# Fitting a nanobody to bacterial enoyl-ACP reductase

How can one binder satisfy both an oily cleft and a highly charged rim? This site on bacterial enoyl-[acyl-carrier-protein] reductase [NADH] presents aromatic rings to cover, backbone groups to hydrogen-bond with, and basic side chains that need polar partners once water is displaced.

Target sequence: MSLNLSDKTYVIMGVANKHSIAWGIAQALDQAGATLIFTIMSDRFKKSLTKLTAELEHNKEPMIVNCDVSEDQDVENAFKEIKGKVDGIDGVVHAIAFANKEDIEGRYVDTSRDGFLHSLNISAYSLTKVANESKELMNEGGSIVTLTYLGGERAVPNYNLMGVSKSALESSVRYLAQDLGQDGIRVNAVSAGPIRTLSSKAVGDFSTILSEIEKRAPLKRNIDQIEVGNSVAFLLSDLASGVTGEVLHVDSGYHIVG

Starting nanobody: QVQLQESGGGLVQAGGSLRLSCAASGSNLEDYDTGWYRQAPGKLRELVAAIDEEDDIYYADSVKGRFTISRDNAKNTVYLQMNSLKAEDTAVYYCNALPSLFNFELAYWGQGTQVTVSS

Structure prediction before any mutation:
């Protein structure tokens, strides 16, 4: 039985290419009949996104808005633009995180101050700013979902600064859920297991983690983009009306293995 | 480990041309979104041009028609051909590469190459 979101409008932040988790989320929401608005960090991503959305059933030519989340004014302008085009939104998917290579590889203790601040700004603080700018646009039962990873809960090799950023993000989910619950807005995270992509295959120990999950996760397999998308769609929907401040693991159960 | 090395910068008179190169080791640039940024003294780093893994190309308005980005997969190198150079093009030029990891964008940066355009 399919989830029906045909009366819902969602803002999706973070589709960079067909391998983005946010693309799996977009596909799941499109299959459920939702209206989608996309944001992109810069015009650099616009052609790729337009090619991808042309493949969708219900959102072939969606509204696309530039939003560099590292700049408060850009976030403000993006949601002002959206407010000018729609009567309201039913949720936001925040699938944005960033780090420089030198702050991920090697020893965590060598993390640069500037890299640390930049990663937290984009990866964690941006959720707070987005929540603040989107809250007045939210219809009743509005829902915000962000993406995290087990590396925010446990030390994972070669995740380093991103683990710290995801920890901050997960804490921010709890504080935003508490604060925005007064406004009828839910805030949750999905902790997604790693997904095999061509780019991820080329990066260091990533293939080792994928293999470890195949061996040790309860489901004995890696997850894919659409499985994350389906769980995000649930959290965005009215079926999750009692769920806020949650970190839902979509990782074949790997997070429970010691 | 992916490493990026820029070359081709230097001093050039206005109206002249330079070709910047970004050579990679440790991974294939054809699998990445690769871009050129520049940073003039006292200014923020700005995106100049980019080419993604599907060969879609972006140019900033300030360089359209003058700059051309291209990739040579056999040499694992991305180029920025800069023609009709102006004094305002004076900056340190940086190459970056963005592999898409499952839950965040990872940026690889080169060390930069200086371009100085004299009148």

All structures and binding outcomes here are computed predictions, and none has been measured. Residues are numbered sequentially along each chain. Each step makes one or more replacements in the template, meaning the best design so far.

## CDR3 in the aromatic cleft

Q: Would F102L be considered an affinity-maturing change?

A: No, it is predicted to erode affinity. The binder's Phe102 rests against target Ile21, Tyr149, Pro194 and Phe206. Leucine no longer reaches Ile21, and binder Glu105 loses its backbone hydrogen bond to target Ala99. In this template, the smaller side chain seems to seat the loop less well, so phenylalanine stays.

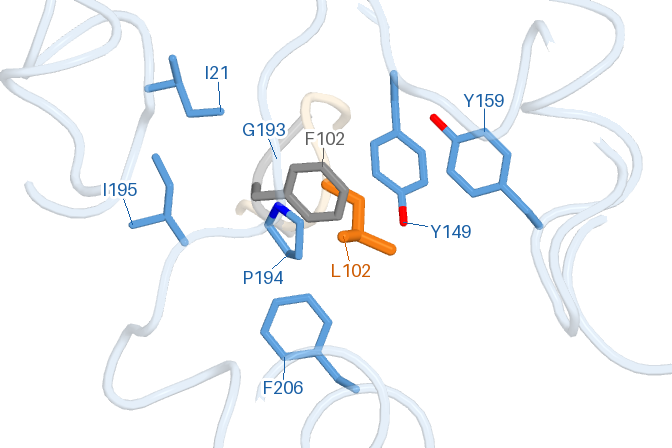
F102L near target Ile21, Tyr149, Pro194 and Phe206, with the old side chain gray, the new one orange and target residues blue. Only one of the repeated predictions is pictured each time, with dashes for its possible hydrogen bonds; the description keeps to bonds found in a majority of the models.

Q: Would the F102Y variant be predicted to bind less well than the template?

A: Yes, weaker binding is predicted. Tyrosine keeps the ring's contacts and also meets target Gly193. Its hydroxyl gains no hydrogen bond, so the cost may lie in burying an unpaired polar group. The template is unchanged.

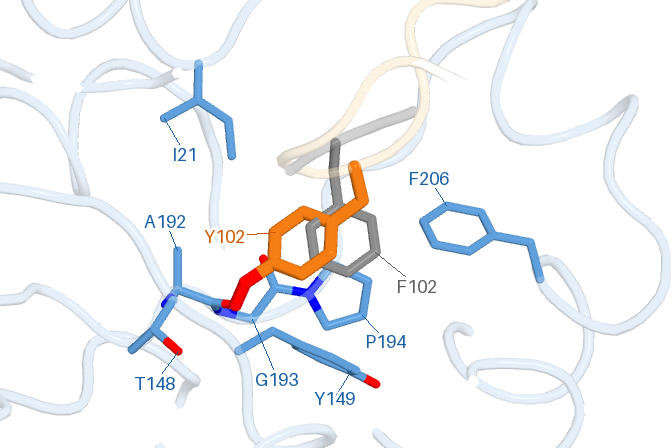
F102Y among target Ile21, Tyr149, Gly193, Pro194 and Phe206.

## CDR2 and the flanks of CDR3

Q: Could A50L/I57F weaken the interaction with the target?

A: Yes, the predicted interaction is weaker, and the pair is dropped. In CDR2, Leu50 lies against target Arg44 as alanine does, but Phe57 lacks the backbone hydrogen bond that isoleucine makes to target Lys47. Binder Leu98 and Ser100 also lose their contacts with target Arg44 and Asn17, respectively. Added bulk may disturb the fit, though neither replacement can be blamed alone.

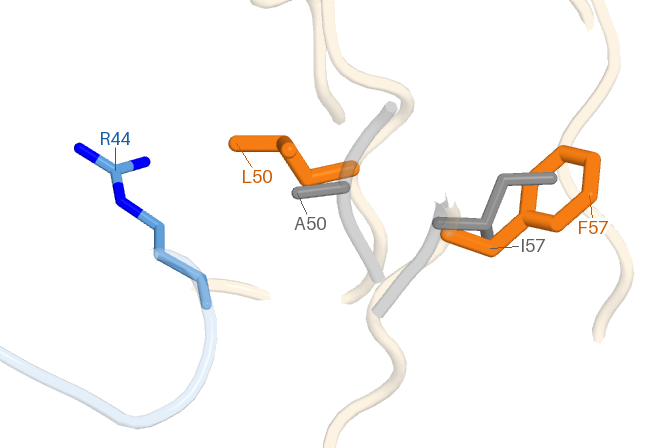
A50L/I57F shown with target Arg44.

Q: Would L106P count as affinity maturation?

A: No, modelled affinity falls, and leucine stays. Proline keeps this CDR3 position against target Lys101 and Ile104 and adds Asn100, but the whole binder shifts. Its Leu101 leaves target Ser200 and Val203, and its Ile57 loses the bond to Lys47. Proline's constrained backbone plausibly explains these distant effects.

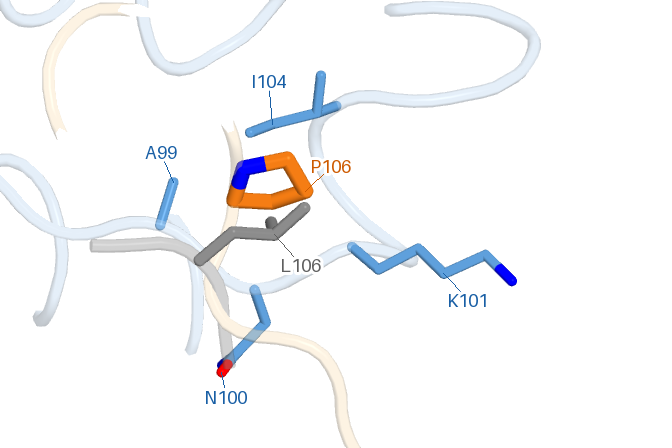
L106P beside target Ala99, Asn100, Lys101 and Ile104.

Q: Is D52T/Y58R expected to bind less well than the template?

A: Yes, far weaker binding is expected, so both are discarded. In the template's CDR2, Asp52 only grazes target Ser48, while Tyr58 covers target Asp43 and Arg44. The variant cannot be placed reliably, leaving no new contacts to inspect. Repulsion between the incoming arginine and target Arg44 is one possibility, but the loss of Asp52 could also matter.

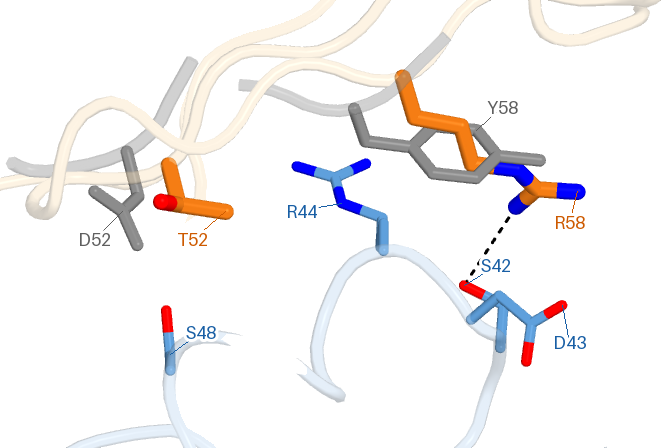
D52T/Y58R with target Ser42, Asp43, Arg44 and Ser48.

Q: Could D31Y/L101V loosen the interaction?

A: Unlikely; it is predicted to strengthen it, and this variant becomes the template. In CDR3, Leu101 contacts target Ser200 and Val203, whereas the shorter, branched valine meets Phe206. In CDR1, aspartate at 31 skims target Leu198 and Ser199, and tyrosine just brushes Ser199 and Ala202. The new nonpolar contact with Phe206 may help, but the two contributions cannot be separated.

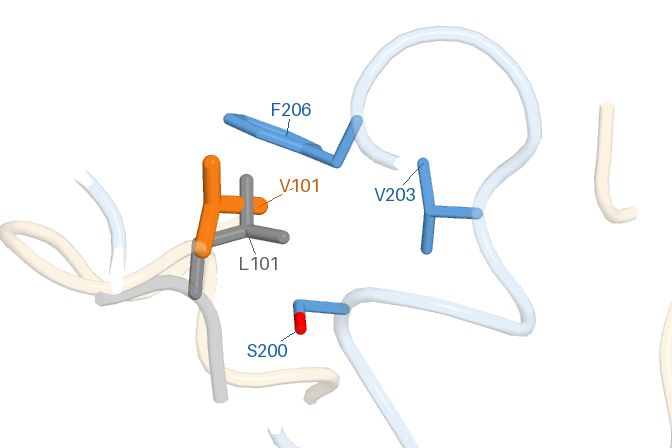
L101V near target Ser200, Val203 and Phe206.

## Around the charged rim

Q: Would E53N be considered affinity-maturing?

A: No, computed affinity declines, and glutamate stays. Binder Glu53 makes only glancing contact with target Asn17 and His19, and asparagine only with His19. These local contacts explain little. Elsewhere, binder Asp33 loses its salt bridge to target Arg44, which may contribute.

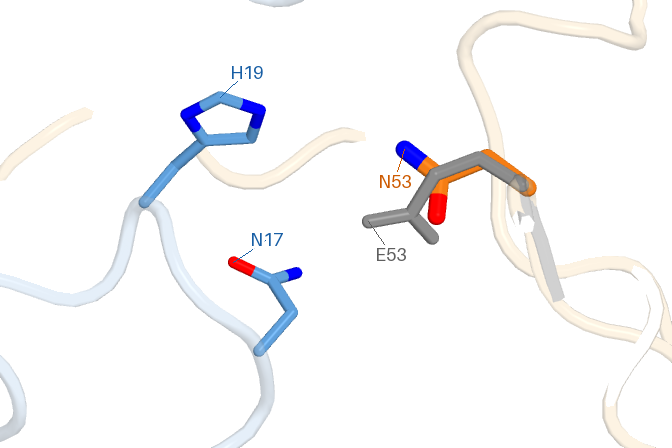
E53N beside target Asn17 and His19.

Q: Would poorer binding be expected from D52L than from the template?

A: Yes, much poorer binding is predicted, so aspartate is kept. Binder Asp52 lies just within reach of target Ser48; leucine also brushes Arg44 and Phe45 without settling against them. The salt bridge from binder Asp33 to target Arg44 again disappears. Both variants that remove Asp52 fare very badly, suggesting that its charge suits this basic neighbourhood despite little direct contact.

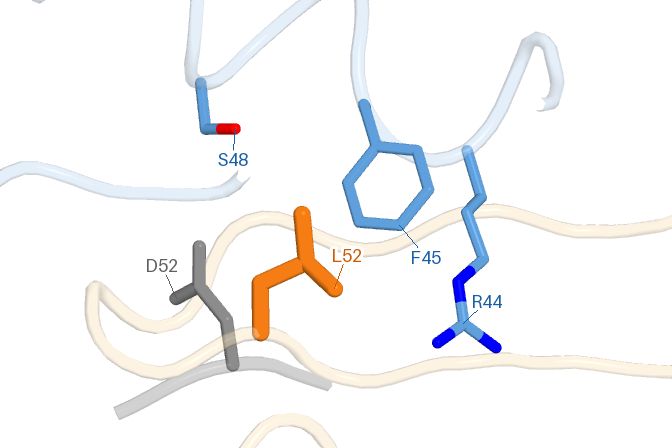
D52L near target Arg44, Phe45 and Ser48.

Q: Could N96Q/L106D weaken the interaction?

A: Yes, it is predicted to weaken it severely, and the template stands. Binder Asn96 hydrogen-bonds to target Arg44, and binder Leu106 leans on target Lys101 and Ile104. With both replaced, no trustworthy arrangement of the complex emerges. Glutamine may be too long for the hydrogen bond, or aspartate too polar to lie against isoleucine; this step cannot tell which.

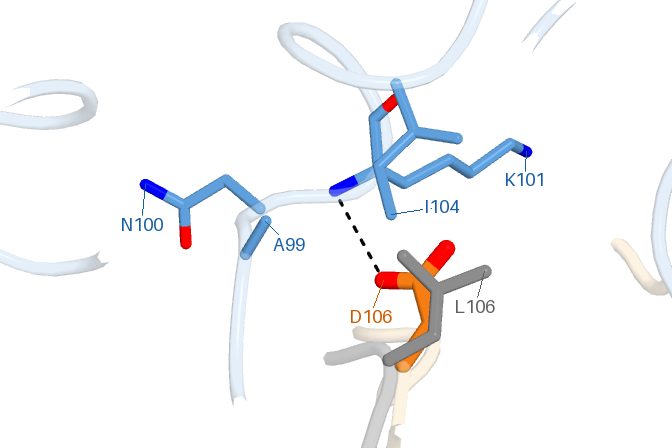
L106D with target Ala99, Asn100, Lys101 and Ile104.

## Along the CDR3 loop

Q: Would F104M qualify as an affinity-maturing replacement?

A: Yes, it is predicted to mature affinity, and it enters the template. Binder Phe104 contacts target Ala97, Ala99, Ile104, Tyr159 and Met162; methionine keeps Ala97, Tyr159 and Met162. Meanwhile, binder Phe102 leaves target Pro194 and gains packing and a backbone hydrogen bond with Tyr159, which loses its bond to binder Asn103. A flexible nonpolar chain may let the loop settle more comfortably than a rigid ring does.

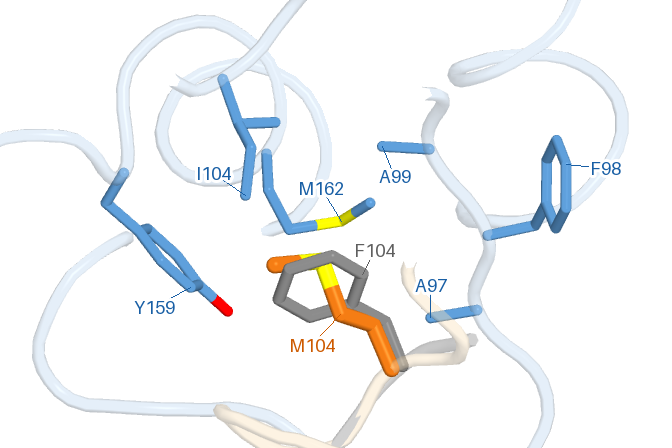
F104M among target Ala97, Ala99, Ile104, Tyr159 and Met162.

Q: Would F102L, made now, be expected to bind less well than the template?

A: No; better binding is predicted, and leucine is carried forward. Here binder Phe102 touches target Tyr149, Tyr159, Asp205, Phe206 and Ile209. Leucine trades Asp205 and Ile209 for Pro194 and keeps the backbone bond to Tyr159, while binder Asn103 and Met104 gain contact with target Tyr149 and Phe206, respectively.

Unlike in the first step, there is no contact with target Ile21 to lose. The intervening replacements seem to have reseated the loop so that a smaller residue leaves useful room for its neighbours.

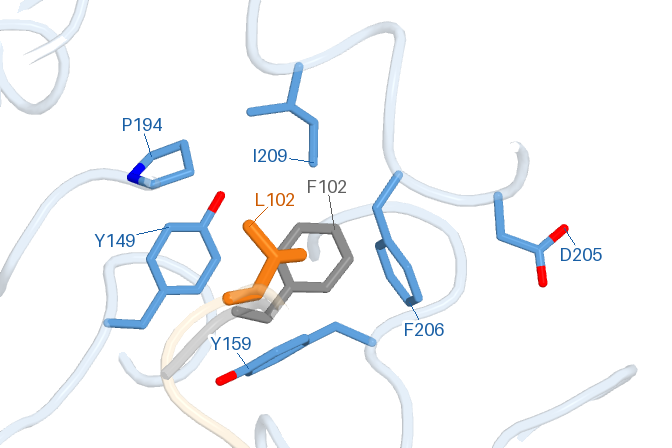
F102L among target Tyr149, Tyr159, Pro194, Asp205, Phe206 and Ile209.

Q: Might S100P weaken the interaction?

A: Yes, a large loss is predicted, and serine stays. Binder Ser100 only skirts target Ser199 and Ser200, yet the proline variant has no dependable placement. Such light contacts do not explain the loss. Proline removes a backbone NH and restricts rotation, which may prevent the loop from taking its bound shape.

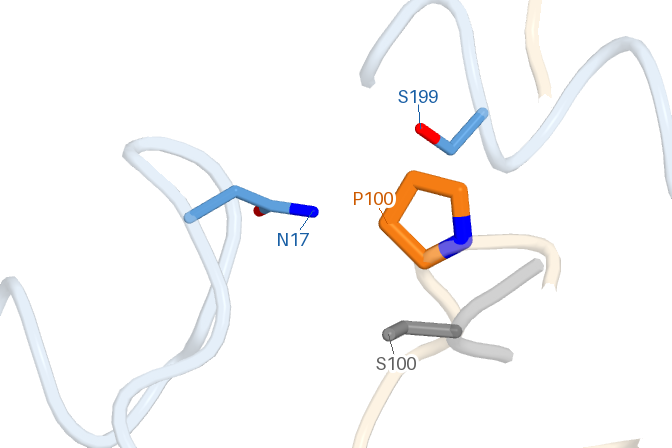
S100P with target Asn17 and Ser199.

## The cleft's edges and the rim lysines

Q: Would D56N/P99I/E105L be considered an affinity-maturing change?

A: Yes, modelled affinity rises, and all three join the template. Binder Leu105 keeps glutamate's backbone hydrogen bonds to target Ala97 and Ala99 and adds contact with Phe45 and Phe98, rings that suit a hydrocarbon better than a carboxylate. Binder Ile99 keeps proline's contact with target Val203 and adds Ser199. Binder Asn56 still rests on target Lys47 and Lys51, with a hydrogen bond replacing the salt bridge to Lys51. Extra nonpolar packing is a plausible reason, but no replacement is tested alone.

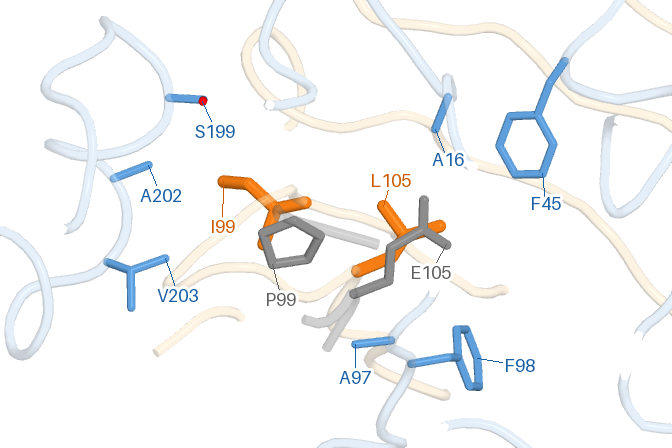
P99I/E105L near target Phe45, Ala97, Phe98, Ser199 and Val203.

Q: Is E54D predicted to bind less well than the template?

A: No, comparable binding is expected, and the template keeps glutamate. The shorter aspartate in CDR2 gives up packing against target Lys18 but preserves the salt bridge, and binder Glu53 gains its own bridge to that lysine. Charge appears to matter more than length here.

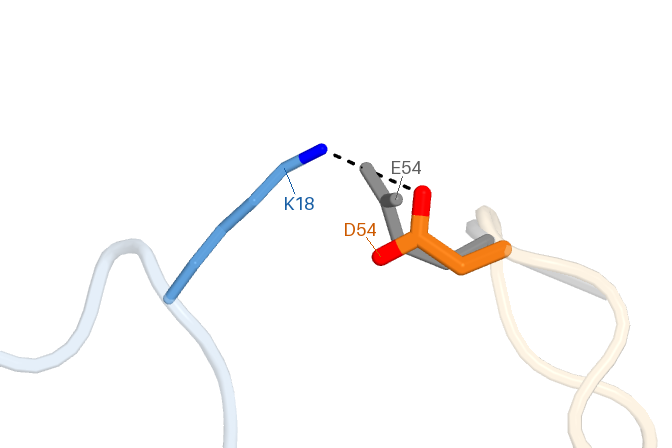
E54D beside target Lys18.

## The whole interface

The best design carries D31Y/D56N/P99I/L101V/F102L/F104M/E105L. It is predicted to bind far better than the starting nanobody, and its interface is modelled with confidence.

Final sequence: QVQLQESGGGLVQAGGSLRLSCAASGSNLEYYDTGWYRQAPGKLRELVAAIDEEDNIYYADSVKGRFTISRDNAKNTVYLQMNSLKAEDTAVYYCNALISVLNMLLAYWGQGTQVTVSS

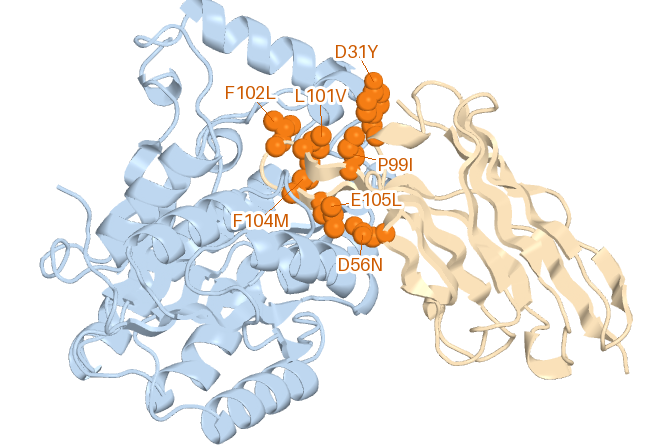
The final complex, with the target pale blue, the binder pale orange and side chains that differ from the start as orange spheres.

The predictions favor a largely nonpolar CDR3, anchored by backbone hydrogen bonds from binder positions 105 and 107 to target Ala97, Ala99 and Lys101. They favor flexible methionine at 104 and, in that remodelled loop, leucine at 102 among the target's aromatic rings. Binder Tyr31, Asn56, Ile99, Val101 and Leu105 are supported only as members of their groups.

At the rim, the favored design surrounds target Arg44 with binder Asp33, Tyr37, Tyr58 and Asn96, and keeps acids at 52, 53 and 54, with either length acceptable at 54. The predictions argue against proline at 100 or 106, tyrosine at 102 in the starting loop, and removing the charge at 52 or 53. They also disfavor, as pairs, A50L/I57F, D52T/Y58R and N96Q/L106D.